Client: The target is a glycosyltransferase-like family protein from Bacillota.

Target sequence: MYDKKIAFIIVVNNELAFEECKFYISNLIVPNGFNVEVIPMRNANGIAFAYNQCMESSTAKYKVYLHQDVYIRNMNFINDLLNIFNLDKDIGLIGMCGAKTLPASGVWWESSITVGRVYESHTGHMSLLEFNKINSNYEEIEAVDGLLIATQYDLKWRDDIFKGWHFYDLSQCLEFINKGYKVVVPRQETPWCVHDCGLVNTSNGFDFYRDLFLKTYKS

Starting minibinder: MTVMHLLRELKKGRELTPEERERIRSYFYVMQGEAPSEEELERMSIEEIKAVFERDYPGILEER

Predicted starting complex, target first:
């Protein structure tokens, strides 16, 4: 594991989106002595398995798993991540938005306390999706959205259970918490990311994997 | 279609819809903190658009 190496891991099935995603990664300020790699995974049938393949192939200590349609607009992103991880070695996972407490439904955005911020485009226009304000450097929480997940420790994604495109993210949060690590969302003076998602499609087995998630973690 | 690719279509001379123009305007705002009005964007040459976007993102209009 290389302490001065960061990998950006992206599952790709839309080359135009990936081109833009990669362009903004290439614009990030790189700390002195750091190596940056971008690892695309194409032809994936499920995201947890693809993330495991990429994670195991990389020697980077820091790994950022993001959707191909996430554009990092905070040019100081790498330094800001490192600063958060350096505050507490128990911080294992950083996300951009999520739920302080995971609700009984398993759907994080239904939580009574959600935090973080992102620009998003699911209505066809870029707009601020803003949850509760974070007043300290970060907020410790139970679940983050999978649009972007950064880690400083390698834990296996539960690809034995989550074989599709849903709940791999919440599963990973709980796996880190069960190992005694913290899951956090940083204070963002402006959103660090744009999620250029267009129209949301939940017809890809969302309810099936929600039920599996609840069975696995809430029993 | 992503905003980067809409800008490339505009560079090639394709007339954008009002929805596509608003998507570009909102993108200017979120990526750079300010945006031209819809009327200003309509009047801007490709060189003016290039100057604005490439202020913070050199090369965004270049194809791979």

Consultant: Every structure and outcome here is a computed prediction, not a laboratory measurement.

Client: What happens on changing the binder's valine 30 to isoleucine and methionine 31 to tryptophan?

Consultant: Predicted binding is weaker. In helix 2, Val30 originally touches target Val194, while Met31 rests against target Tyr24 and Arg73. The mutant cannot be placed reliably, perhaps because larger side chains crowd this patch.

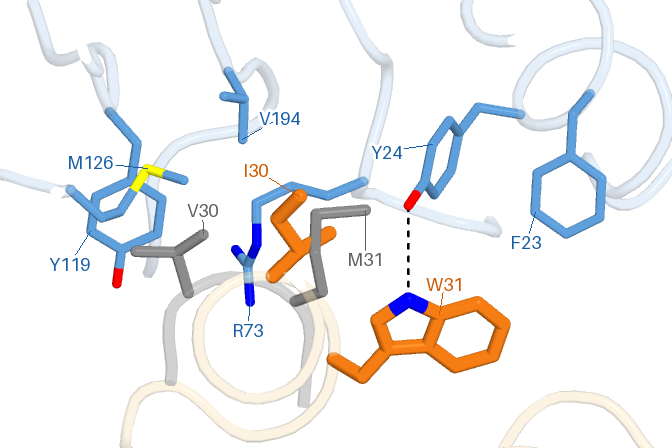
Valine 30 to isoleucine and methionine 31 to tryptophan, with old side chains gray, new ones orange, and target residues including Tyr24, Arg73 and Val194 blue. Here and below, any dashes link polar atoms that lie close in one sampled model; a bond that most other predictions lack is treated as absent in the text.

Client: And glutamate 22 to methionine with proline 58 to phenylalanine?

Consultant: This mutant scores far below the starting design. Neither Glu22 in helix 2 nor Pro58 in a loop holds the target steadily, and the new binding geometry is uncertain, so contacts don't explain it.

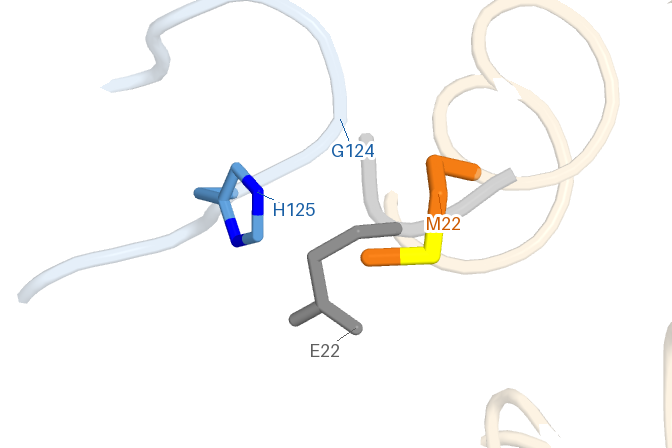
Glutamate 22 to methionine near target Gly124 and His125.

Client: What about isoleucine 24 to valine and arginine 43 to glutamate?

Consultant: The pair is predicted to improve binding and is carried forward. Neither position, in helices 2 and 3 respectively, keeps a target contact before or after. The binder shifts, its Tyr27 and Ile60 losing their packing against target Tyr24 and Phe23, so the benefit may be indirect.

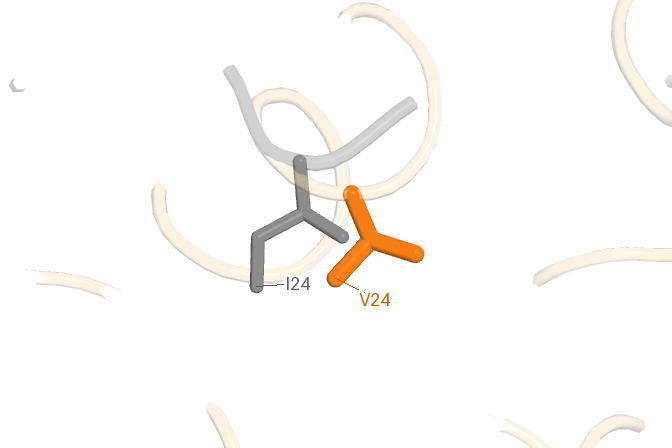
Isoleucine 24 to valine, with the old binder overlaid on the new pose.

Client: Valine 3 to proline and tyrosine 57 to leucine?

Consultant: That ranks worse than the best design so far. Val3 in helix 1 makes a backbone hydrogen bond to target Glu20, and loop residue Tyr57 lies against target Phe23, Asn27 and Met75. No dependable pose emerges. Proline lacks a backbone hydrogen bond donor and leucine lacks an aromatic ring; either could matter.

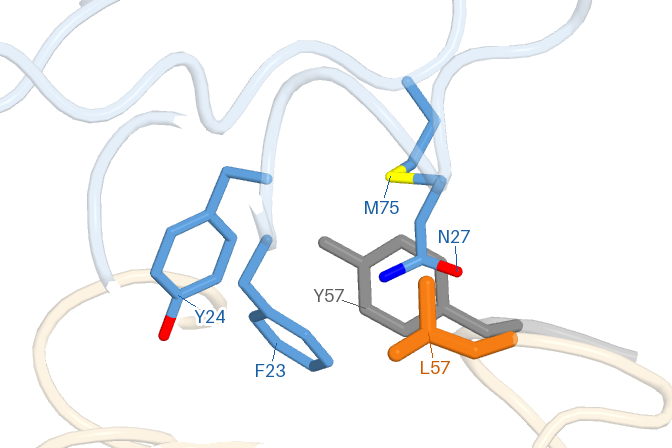
Tyrosine 57 to leucine near target Phe23, Asn27 and Met75.

Client: Threonine 2 to asparagine and methionine 31 to aspartate?

Consultant: Predicted affinity decreases sharply. Thr2 in the opening loop hydrogen-bonds to target Glu19, and Met31 covers target Tyr24. The mutant's placement is unresolved, but a short, charged aspartate plausibly suits that aromatic surface poorly.

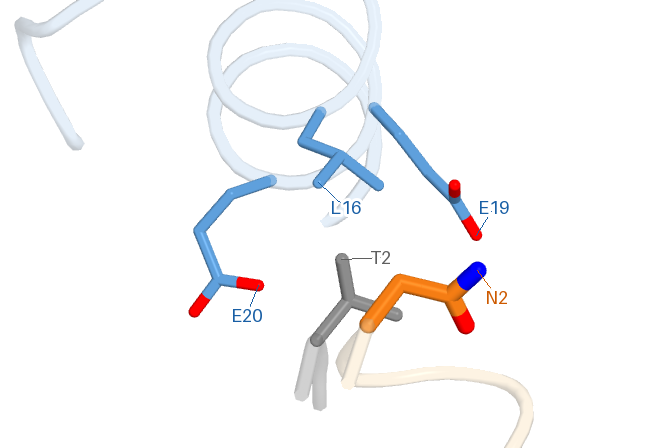
Threonine 2 to asparagine, overlaid on the earlier pose near target Leu16, Glu19 and Glu20.

Client: How do tyrosine 27 to methionine and lysine 50 to alanine fare?

Consultant: Predicted binding is stronger, and both substitutions stay. In helix 2, Tyr27 only grazes target Tyr24, whereas Met27, in a shifted pose, nestles among target Tyr71, Met126, Val194 and Asp196. Position 50 in helix 4 has no lasting contact either way. Methionine's flexible, nonpolar chain may fit better, though its effect isn't isolated.

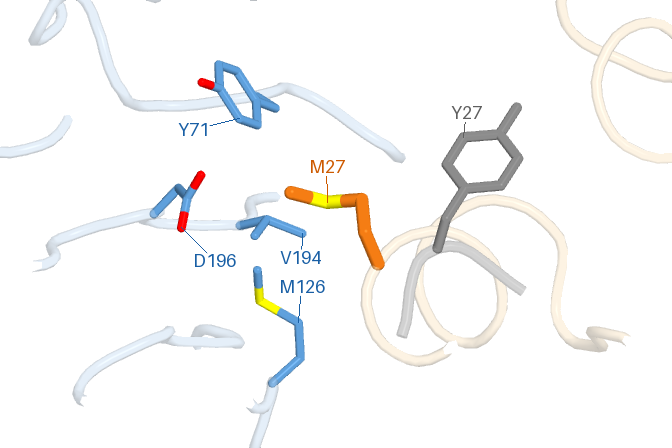
Tyrosine 27 to methionine near target Tyr71, Met126, Val194 and Asp196, with the old binder overlaid on the new pose.

Client: Valine 3 to serine and methionine 31 to glutamate?

Consultant: They are predicted to impair binding greatly. Ser3 loses the backbone hydrogen bond to target Glu20. Glu31 forms a salt bridge with target Arg73 but leaves Tyr24, and binder Met27 loses much of its packing. The charge pair apparently cannot offset those losses.

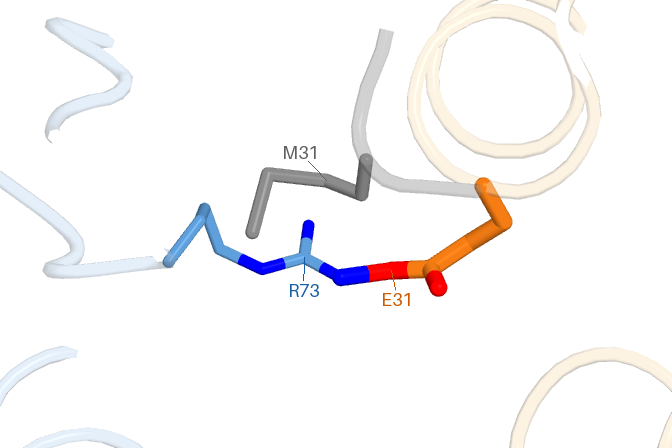
Methionine 31 to glutamate near target Arg73, with the old binder overlaid on the new pose.

Client: Methionine 31 to histidine and isoleucine 60 to phenylalanine?

Consultant: This scores below the best design so far. His31 hydrogen-bonds to target Tyr24 and Arg73, giving up methionine's packing against Tyr24. Loop residue Phe60 keeps target Phe23 and adds Tyr24. Nonpolar packing at binder position 31 may be worth more than these additions.

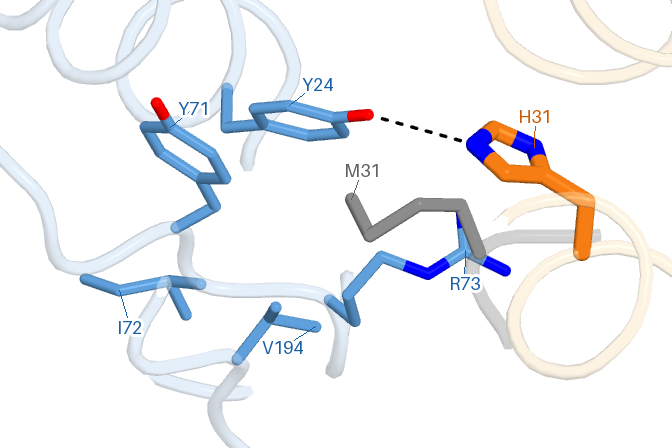
Methionine 31 to histidine near target Tyr24 and Arg73.

Client: Histidine 5 to lysine and arginine 64 to tyrosine?

Consultant: The mutant ranks far worse. His5 in helix 1 leans on target Leu16, while the terminal Arg64 just brushes target Glu19. Without a trustworthy new pose, the cause remains unclear.

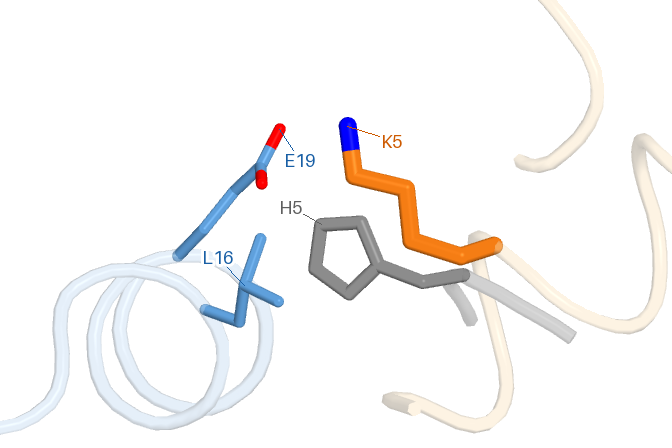
Histidine 5 to lysine near target Leu16 and Glu19.

Client: And histidine 5 to asparagine with methionine 31 to histidine?

Consultant: Predicted binding is much weaker. Asn5 lets go of target Leu16, and His31 only skims target Tyr24, without methionine's contact with Arg73. Binder Met27 also loses target Tyr71, Met126 and Asp196, suggesting looser packing along both helices.

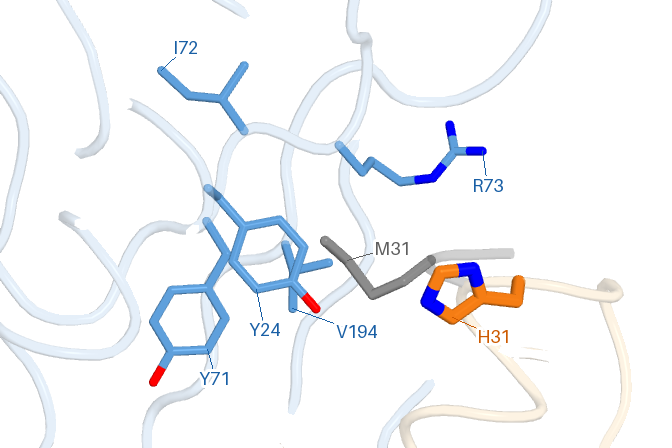
Methionine 31 to histidine beside target Tyr24, Arg73 and Val194.

Client: Glutamate 9 to alanine and tyrosine 57 to tryptophan?

Consultant: There is a large decrease in predicted affinity. Position 9 in helix 1 has no stable contact either way. Trp57 keeps target Phe23 and Tyr24 but trades Asn27 and Met75 for Arg73. Binder Met27 loses target Tyr71 and Asp196, which may contribute.

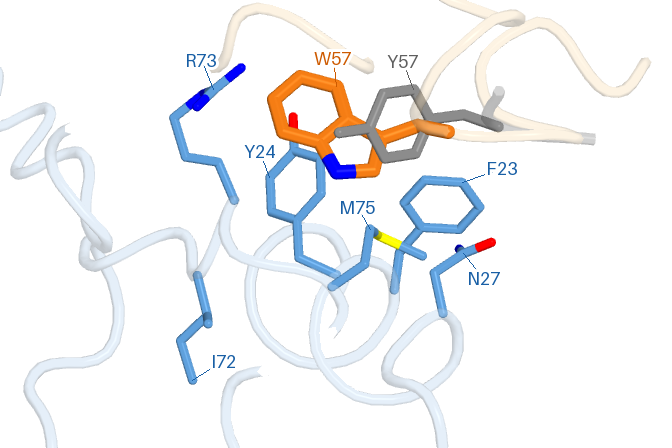
Tyrosine 57 to tryptophan near target Phe23, Tyr24 and Arg73.

Client: Arginine 23 to lysine and valine 30 to isoleucine?

Consultant: Together they score far below the best design so far. In helix 2, Lys23 preserves the salt bridge to target Asp196 but loses Gly124. Ile30 retains valine's contacts with target Arg73, Tyr119 and Met126, yet binder Met27 loses target Val194 and Asp196. Even conservative substitutions may unsettle a neighbour.

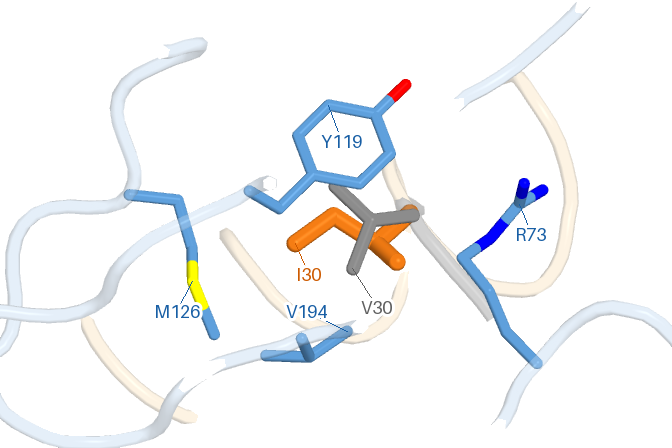
Valine 30 to isoleucine near target Arg73, Tyr119 and Met126.

Client: Arginine 23 to glutamine and valine 30 to tryptophan?

Consultant: This pair is predicted to impair binding severely. Glutamine cannot form arginine's salt bridge with target Asp196, and tryptophan may overfill valine's space beside target Tyr119 and Met126. Both are inferences, since the mutant has no reliable placement.

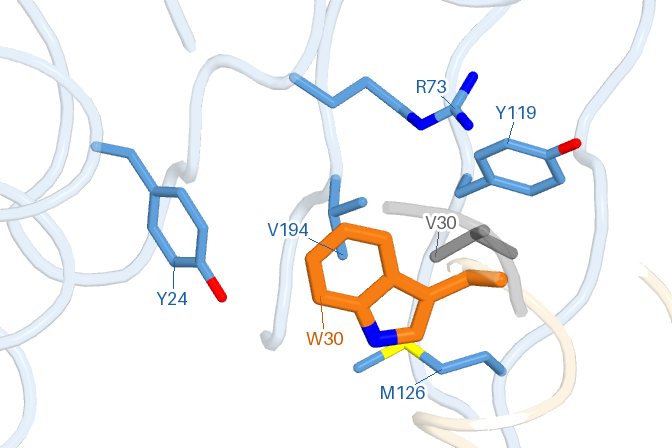
Valine 30 to tryptophan near target Tyr119, Met126 and Val194.

Client: Glutamate 34 to glycine and tyrosine 57 to tryptophan?

Consultant: Predicted affinity increases, and both are kept. Loop residue Glu34 has no steady contact, but Gly34 makes a backbone hydrogen bond to target Tyr119, perhaps helped by glycine's flexibility. Trp57 holds target Phe23, Tyr24 and Asn27 while losing Met75. Binder Val30 and Met31 gain target Val194, although binder Met27 loses it and Arg23 loses its salt bridge. Given the earlier Trp57 mutant, tryptophan's value may depend on its partner substitution.

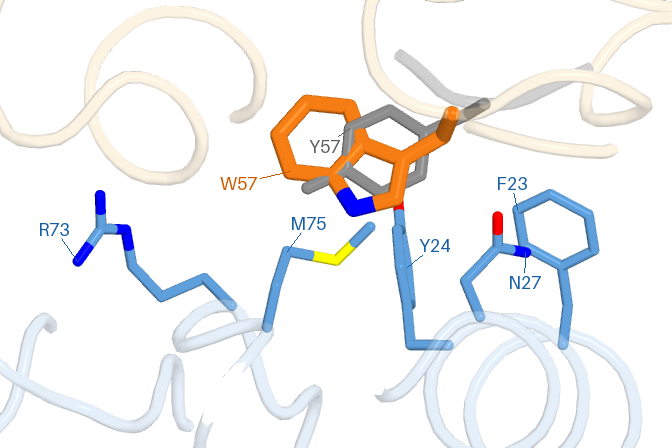
Tyrosine 57 to tryptophan near target Phe23, Tyr24 and Asn27.

Client: Glutamate 9 to alanine and alanine 35 to glutamate?

Consultant: Predicted binding is essentially unchanged, and neither is adopted. Neither position 9 nor loop position 35 engages the target steadily, before or after. Binder Ser26 regains a hydrogen bond to the backbone of target Met126, without evident benefit.

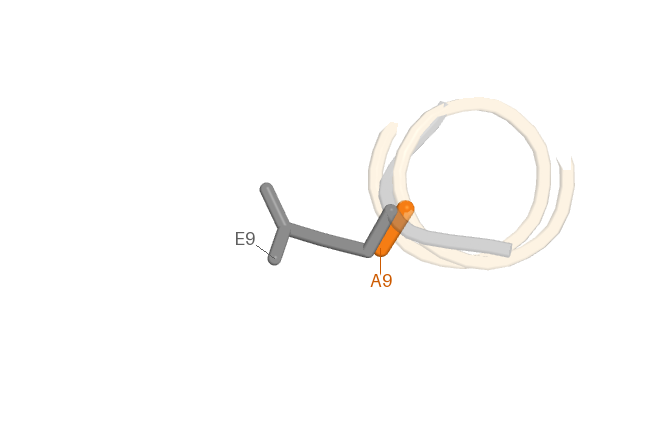
Glutamate 9 to alanine in the binder.

Client: Which design is best overall?

Consultant: The one combining Val24, Met27, Gly34, Glu43, Ala50 and Trp57. It ranks far better than the start, with a confidently predicted interface.

Final sequence: MTVMHLLRELKKGRELTPEERERVRSMFYVMQGGAPSEEELEEMSIEEIAAVFERDWPGILEER

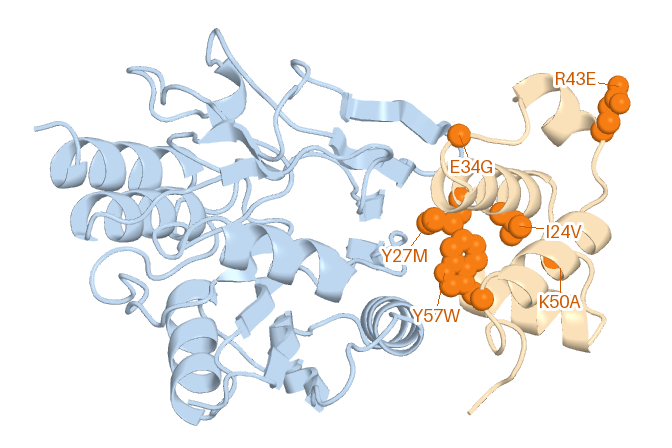
The final complex, with the target pale blue, the binder pale orange and side chains differing from the start as orange spheres.

Client: What does this target want from a binder?

Consultant: The predictions favor nonpolar side chains on helix 2: flexible Met27 against target Tyr71 and Asp196, compact Val30 against target Tyr119, Met126 and Val194, and Met31 against target Tyr24, Arg73 and Val194. Backbone hydrogen bonds link binder positions 30 and 31 to target Arg73, and binder glycines 33 and 34 to target Tyr119.

They also favor an aromatic residue at binder position 57, with Ile60, over target Phe23 and Tyr24. Binder Thr2, Val3, Met4 and His5 combine hydrogen bonding and packing around target Leu16, Glu19 and Glu20, while binder Arg8 supplies a positive charge to Glu19.

Because substitutions come in pairs, individual blame is tentative, but the predictions argue against enlarging binder position 30, making 31 polar or charged, replacing Arg23 or the contacting residues near the amino terminus, and changes that pull Met27 away from target Tyr71.